Designing a minibinder against a YaeQ family protein

The target is a YaeQ family protein, possibly a single domain of it. The binding site is a surface of beta strands and adjoining loops, and the binder is a helical miniprotein of 78 residues.

Target sequence: MALRATIYKAELNVADTDRHYYGSHSLTVARHPSETDERMMVRLVAYALHAQEELAFTKGLSDTDEPDLWVKDLTGAVKLWIEVGQPEERRILRACGRAEEVIVYCYGGSASKIWWDGVKNKLERTRNLKIVNLPSDQSKALAQLAERTMRLNANISDGVVYFSADKGEVSIEPETWR

Starting binder sequence: QSNLSDEDRAIVRRLLRRLSPGERKFFELMREEHRRFKRRNRKREPNFNIRFIRKHFSGLGFTKDEITLLMKYYGIID

A model of the two together, with the target as the first chain:
Amino acid sequence: MALRATIYKAELNVADTDRHYYGSHSLTVARHPSETDERMMVRLVAYALHAQEELAFTKGLSDTDEPDLWVKDLTGAVKLWIEVGQPEERRILRACGRAEEVIVYCYGGSASKIWWDGVKNKLERTRNLKIVNLPSDQSKALAQLAERTMRLNANISDGVVYFSADKGEVSIEPETWR
Amino acid sequence: QSNLSDEDRAIVRRLLRRLSPGERKFFELMREEHRRFKRRNRKREPNFNIRFIRKHFSGLGFTKDEITLLMKYYGIID
């Protein structure tokens, strides 16, 4: 029996003053059975930080050949490959060979730090990789905003995401590790 | 909003012509977010959007008074 994703709906408004991007997005977000609310909401923050017409959620955890989000050009070339979590270095290296830019959004506090310390030397030769950590108190607070139908605002200034929903709000201060 | 004086409405009309399409979209998003906060029937809390708006438009060369007037027009403040 195949496990099915749970479908979430999000109306996401993005006001990003760092990029001068202002847009509204009606999103259908499939949460894989093994995915937590925290991980799903981190995917939404990553979406907001990179929001553009061509940005798409993929099959994610349902397909080992796809990231969590990507941007492709008209030829099908992958311009941006976004992973969420703590992927193995082998997966990150493969993504770096397939895409112009690879970004990993990690979270989980000490677990993410242990993961990064375990892989960073194996990745030191990459030239197109960025590692971004979300502080655990912030990603845990973000998880509390999850519900089946969400109205979300991401107001972005100086790299800080002021993220709000009907249930509350949280400031996300991403940390660049690489 | 209908709570502006005739003089203030004339000033706002000039300010609106000065805004780019992106800047107008910015204010529309802020208005929508503000209306959502009001519907939650919450006591007055720090509204990060006021500081966010003032910082952004100050950097674009709008005066404090002009930004205040735009926020009043969009119904973000009284």

All structures and binding outcomes here are computed predictions, not measurements.

The starting binder meets the target with its second and third helices. The second helix runs from the target's Tyr22, Ala15 and Asn13, past Asn153 and Asn155, to Arg151 and Asp166. The third lies over the target's Thr17, Ser157 and Asp158. Each variant is made from the running best, initially this starting design, and compared with it.

1. R36K+F37S changes the second helix, where Arg36 rests against the target's like-charged Arg151 and forms a salt bridge with Asp166, while Phe37 grazes Ser164 and Glu169. With these replacements, the binder is predicted to bind far less avidly. No reliable pose emerges. Losing arginine's reach or phenylalanine's bulk could be responsible, but the effects cannot be separated.

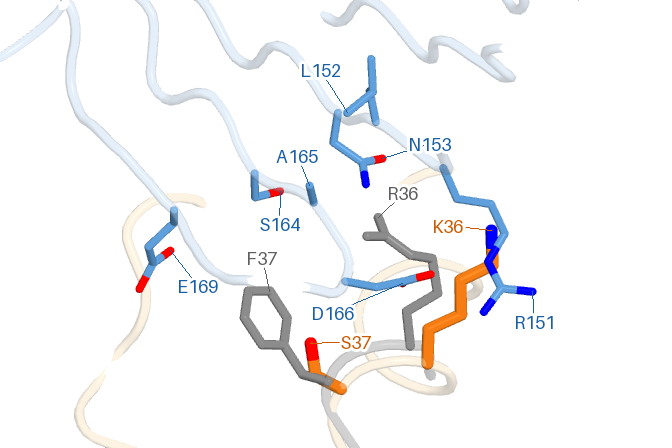
R36K+F37S laid onto the earlier pose near the target's Arg151, Ser164 and Asp166, with old side chains in gray, new ones in orange and target residues in blue. These views use one predicted model apiece and draw its polar contacts as dashes; the discussion ignores those that don't recur across predictions.

2. L29S replaces a second-helix leucine that lies against the target's Asn13 and Tyr22. For this variant, predicted binding is much lower, and the binder cannot be placed with confidence. Serine is small and polar, so it probably fails to cover the surface that leucine buries beside the tyrosine ring.

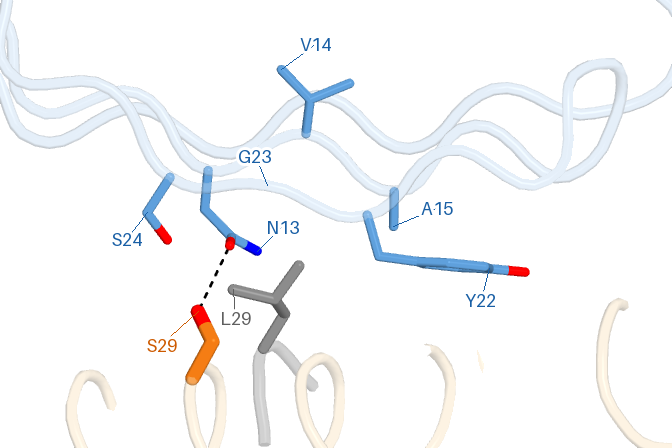
L29S beside the target's Asn13, Ala15 and Tyr22.

3. G59R puts arginine in the third helix, in place of a glycine with no lasting target contact. Modeling suggests that the binder gains a great deal of affinity, and this variant becomes the running best. Arg59 forms a salt bridge with the target's Asp158, already a partner of the binder's Lys55. Elsewhere, Leu29 reaches the target's Ala15 and Arg40 pairs with its Asp166, while Lys25 loses a hydrogen bond to its Ser24. Extra positive charge beside an acidic loop is the likeliest explanation, though replacing glycine may also steady the helix.

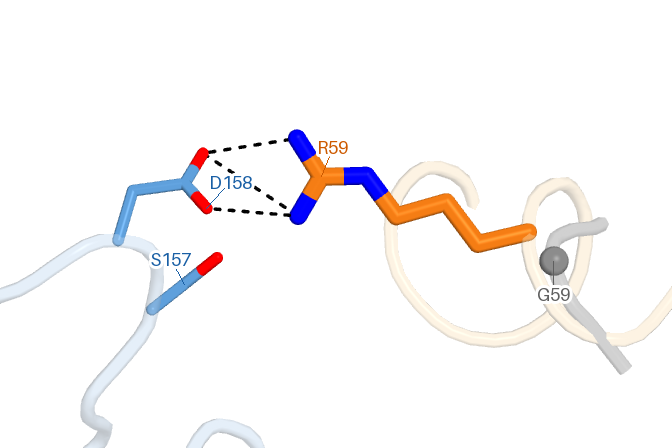
G59R beside the target's Ser157 and Asp158.

4. R40L replaces a second-helix arginine that holds the target's Asp166 through packing, a salt bridge and a backbone hydrogen bond. Predicted affinity is compromised. Leu40 still touches Asp166 but cannot make the polar bonds. The binder's Arg42 picks up a hydrogen bond to that backbone, which in this setting apparently does not make up for the lost charge pairing.

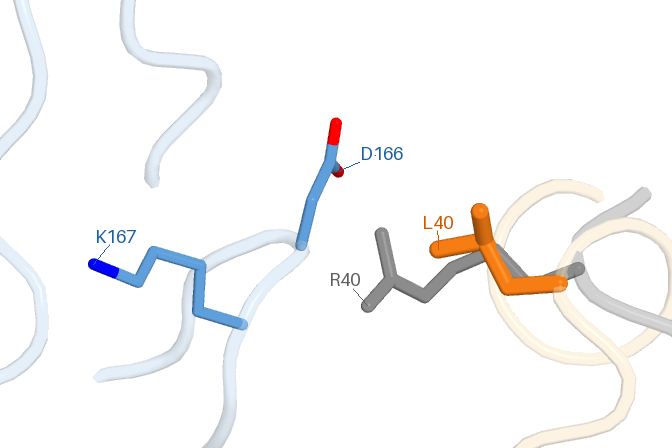
R40L next to the target's Asp166 and Lys167.

5. K25F+M30L+E33P+F48W spans both helices. Lys25 leans on the target's Tyr22, and Glu33 contacts its Asn153 and hydrogen-bonds to Asn155 and Ser164. Met30 and Phe48 only brush the target around Asn155. The binder is expected to bind far less avidly, and no dependable pose is found. Proline within a helix is a natural suspect because it breaks backbone hydrogen bonding, but the other replacements may contribute.

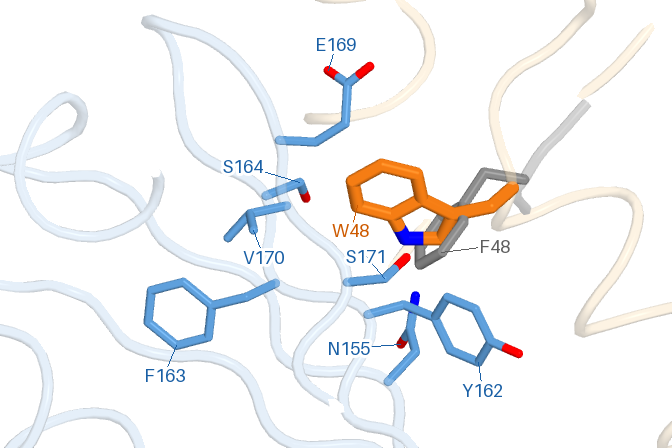
F48W near the target's Asn155, Tyr162 and Glu169.

6. R36A+F37D+R39P+R42K alters the end of the second helix and the following loop. Arg36 lies against the target's Arg151 and Phe37 skims its Glu169, while Arg39 and Arg42 have no consistent partner. Computed binding is much lower, with no trustworthy pose. Proline may distort the helix, and aspartate may be repelled by the target's nearby acidic residues.

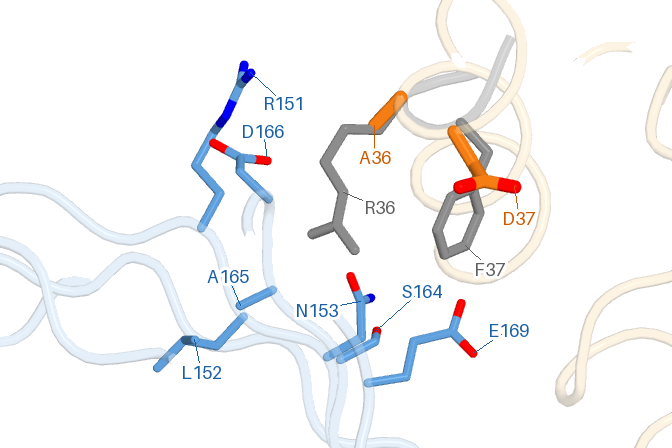
R36A+F37D laid onto the earlier pose near the target's Arg151, Asp166 and Glu169.

7. E32I+R59K replaces Glu32, which hydrogen-bonds to the target's Asn13, and Arg59, which pairs with its Asp158. Modeling suggests a large loss of affinity. Lys59 keeps the salt bridge, but Ile32 hardly reaches Asn13, and the binder's Arg40 swaps the target's Asp166 for Glu169. The missing hydrogen bond, that rearrangement or lysine's more limited hydrogen bonding could each matter.

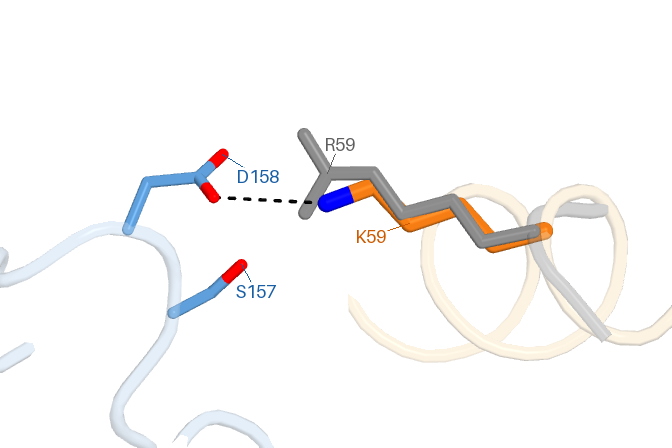
R59K beside the target's Ser157 and Asp158.

8. L29Q+K55R changes Leu29, nestled against the target's Asn13, Ala15 and Tyr22, and Lys55, which bonds to its Ser157 and Asp158. Predicted affinity is severely compromised, and the binder's placement becomes uncertain. K55R preserves the charge, whereas L29Q makes a hydrophobic position polar. The resemblance to L29S points toward position 29, without clearing K55R.

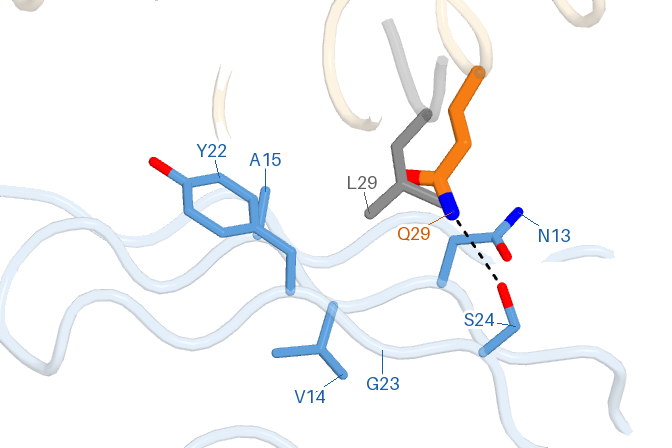
L29Q among the target's Asn13, Ala15 and Tyr22.

9. F26L+F52S removes two aromatic rings. Phe26 covers the target's Ala15, Thr17 and Tyr22, and Phe52, on the third helix, spans its Ala15, Thr17 and Asn155 through Ser157. By prediction, the binder may well bind far less avidly. The pose shifts: Leu26 retains only Tyr22, Ser52 hydrogen-bonds to the target's Asp158, and Leu29 leaves Ala15 and Tyr22. New hydrogen bonds elsewhere seem a poor exchange for broad nonpolar contact across the strands.

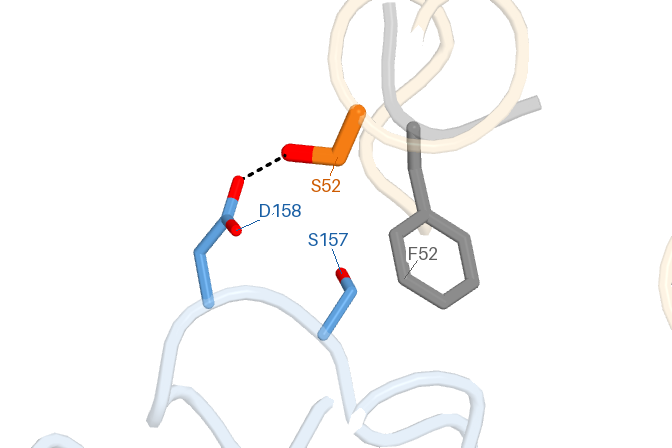
F52S near the target's Ser157 and Asp158, with the old binder laid onto the new pose.

10. E32I+R36Y+F52W+K55Q changes the binder residues that meet, respectively, the target's Asn13, Arg151, the patch around Ala15 and Ile156, and Ser157 with Asp158. Predicted binding is much lower, and no convincing pose appears. Tryptophan may be too large for its patch, and glutamine cannot form a salt bridge, but no single cause is isolated.

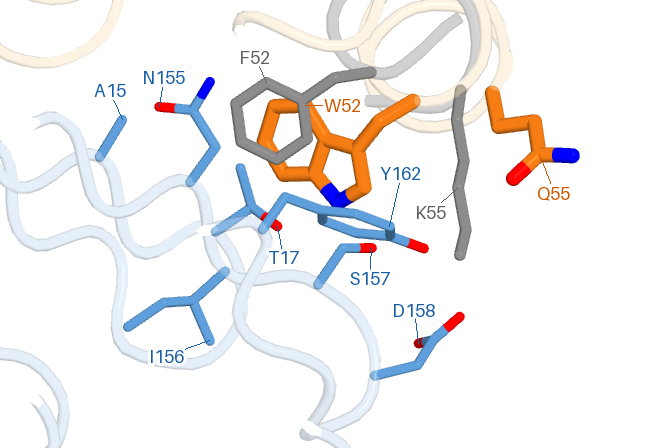
F52W+K55Q laid onto the earlier pose near the target's Ala15, Thr17, Ser157 and Asp158.

11. E33Q neutralizes the glutamate that contacts the target's Asn153 and hydrogen-bonds to Asn155 and Ser164. Modeling suggests that the binder loses affinity. Gln33 keeps the asparagine contacts but drops the bond to Ser164, which plausibly accounts for the cost in this setting.

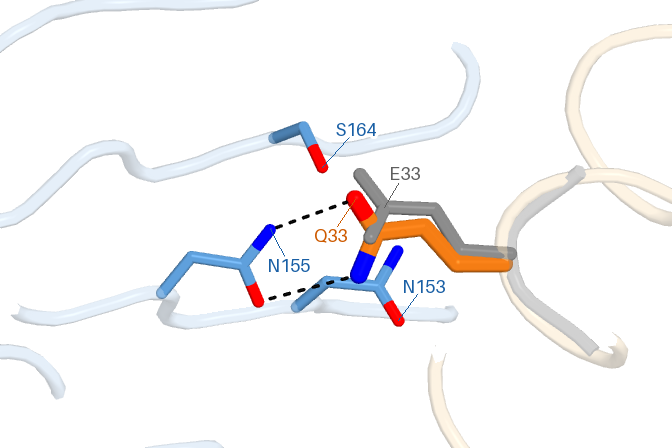
E33Q facing the target's Asn153, Asn155 and Ser164.

12. K25Y+E32M+F48L+R59I replaces Lys25 at the target's Tyr22, Glu32 at its Asn13, Phe48 near its Asn155 and Glu169, and Arg59 at its Asp158. Computed affinity is badly compromised, with no reliable pose to inspect. Isoleucine cannot keep the salt bridge that came with G59R, which is probably part of the explanation.

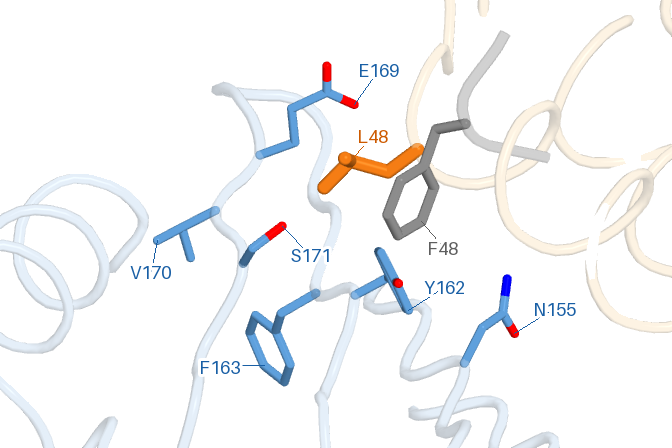
F48L near the target's Asn155, Tyr162 and Glu169.

13. R44S+F48H changes the early part of the third helix, where Arg44 has no regular partner and Phe48 just grazes the target's Asn155 and Glu169. The binder is predicted to bind more avidly, and both replacements join G59R in the running best. Ser44 stays free of steady contact, while His48 settles against the target's Tyr162. Arg36 gains hydrogen bonds to the target backbone at Glu11 and Leu152, as does Arg40 at Arg151, while Glu33 loses its bond to the target's Ser164. The ring contact may help, as may the new backbone bonds, so neither replacement can take sole credit.

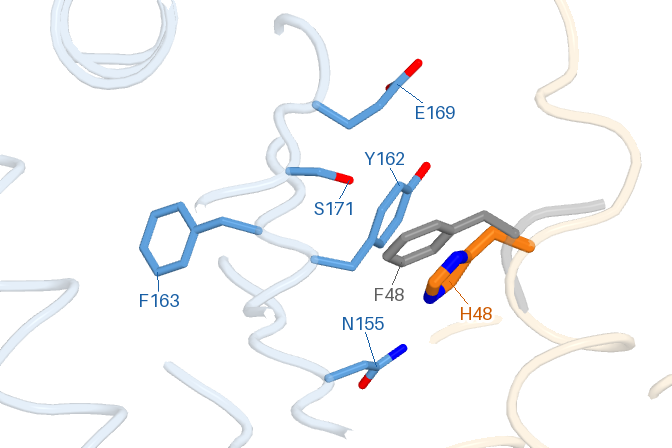
F48H beside the target's Asn155, Tyr162 and Glu169.

14. F26W+L29I+M30F+F52R reworks the binder's nonpolar cluster. Phe26 and Leu29 share the target's Ala15 and Tyr22, Met30 skims its Ala15 and Asn155, and Phe52 spans the neighboring strands. Expected binding is much lower, and the pose is unresolved. Larger rings may crowd the cluster, and arginine would be costly to bury where phenylalanine sits.

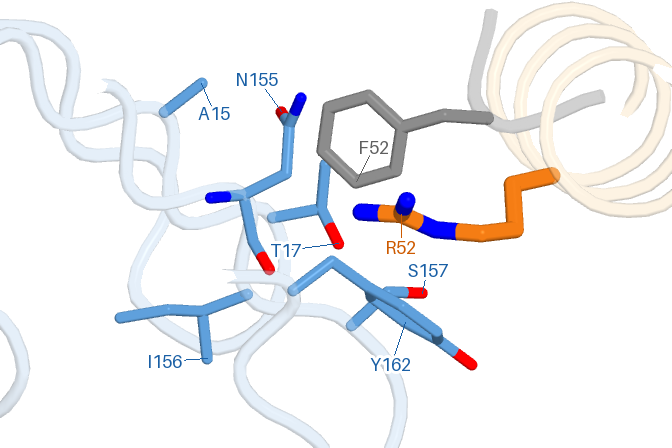
F52R over the target's Ala15, Thr17, Asn155 and Ile156.

15. M30L+E33Q+R40L+N49I involves both helices. Met30 and Asn49 lightly touch the target around Asn155, Glu33 engages its Asn153 and Asn155, and Arg40 holds its Arg151, Ala165 and Asp166. Modeling suggests that the binder gains affinity, and all four replacements enter the running best. Leu30 and Ile49 remain marginal contacts, Gln33 keeps the glutamate's partners, and Leu40 rests on Asp166. The binder's Arg36 trades its backbone bonds for a salt bridge with Asp166, and Phe37 settles onto the target's Ser164 and Ala165. E33Q and R40L each lower predicted binding alone in the earlier background, so context seems to matter: here the Ser164 hydrogen bond is already gone, and Arg36 takes over the charge pairing. Leu30 and Ile49 might improve the binder's internal packing, but the contacts do not establish this.

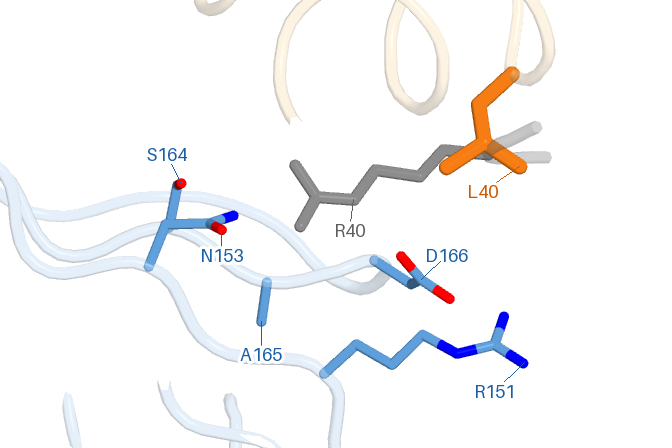
R40L near the target's Arg151, Ala165 and Asp166.

16. K25L+F26D replaces second-helix neighbors that both lie against the target's Tyr22, with Phe26 also covering its Thr17. Predicted affinity is heavily compromised. Leu25 makes no lasting contact, while Asp26 stays on Thr17 and hydrogen-bonds to the target's His20 and Tyr22. The pose shifts, pulling Leu29 off the target's Asn13 and Gln33 off its Asn153. A charge within the nonpolar cluster may favor this less complementary arrangement.

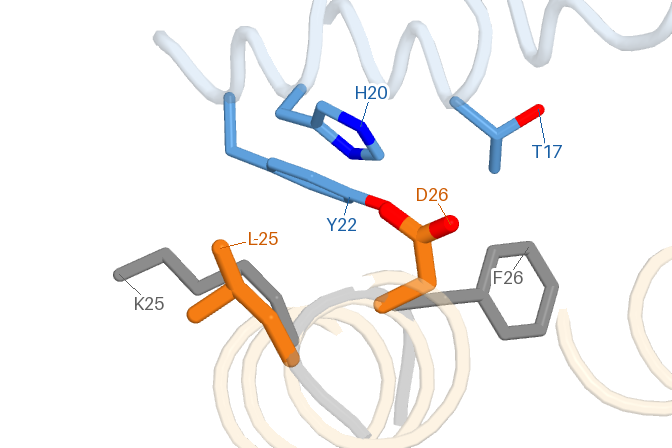
K25L+F26D near the target's Thr17, His20 and Tyr22, with the old binder laid onto the new pose.

17. S44R+E45Q+F52W+H56Y runs along the third helix. Glu45 lies against the target's Tyr162 and Glu169, which Ser44 only brushes. Phe52 covers the strands, and His56 touches the target's Thr17 and hydrogen-bonds to Tyr22. The binder is expected to bind far less avidly, and no credible pose results. Larger rings at positions 52 and 56 may not fit, although F52W, here as before, is not tested alone.

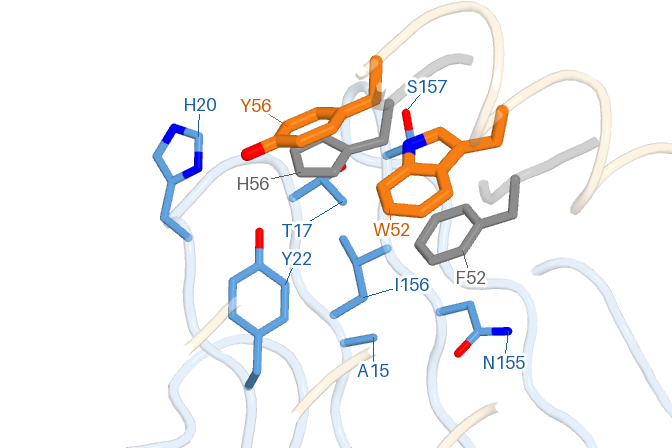
F52W+H56Y laid onto the earlier pose near the target's Ala15, Thr17, Tyr22 and Ser157.

The best design overall is variant 15, which carries M30L+E33Q+R40L+R44S+F48H+N49I+G59R. It is predicted to bind far better than the starting design, and its interface is modeled with confidence.

Final binder sequence: QSNLSDEDRAIVRRLLRRLSPGERKFFELLREQHRRFKRLNRKSEPNHIIRFIRKHFSRLGFTKDEITLLMKYYGIID

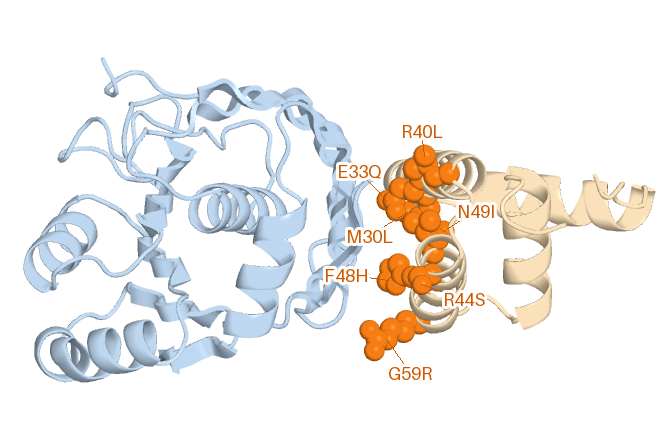
The final complex, with the target in pale blue, the binder in pale orange and the side chains that differ from the start as orange spheres.

The predictions favor a binder with a nonpolar center: Phe26 and Leu29 around the target's Tyr22, and Phe52 across its Ala15, Thr17 and Asn155 through Ser157. Every variant that changes one of these binder residues fares far worse, although only position 29 is tested alone. The binder's Lys25 and His56 flank this center, both contacting the target's Tyr22.

At the edges, the predictions favor positive partners for the target's acidic loops: Lys55 and Arg59 for Asp158, and an arginine at binder position 36 or 40 for Asp166. Arg59 is the clearest individual gain. Between them, binder position 33 suits a polar side chain that hydrogen-bonds to the target's Asn155. The best design also sets Glu45 and His48 against the target's Tyr162, and Phe37 against its Ser164 and Ala165.

The predictions argue against polar or charged residues in the nonpolar center, and against removing a salt bridge or hydrogen bond with nothing to compensate. More tentatively, since the evidence comes from combined replacements, they also disfavor bulkier rings in that center and proline in the second helix.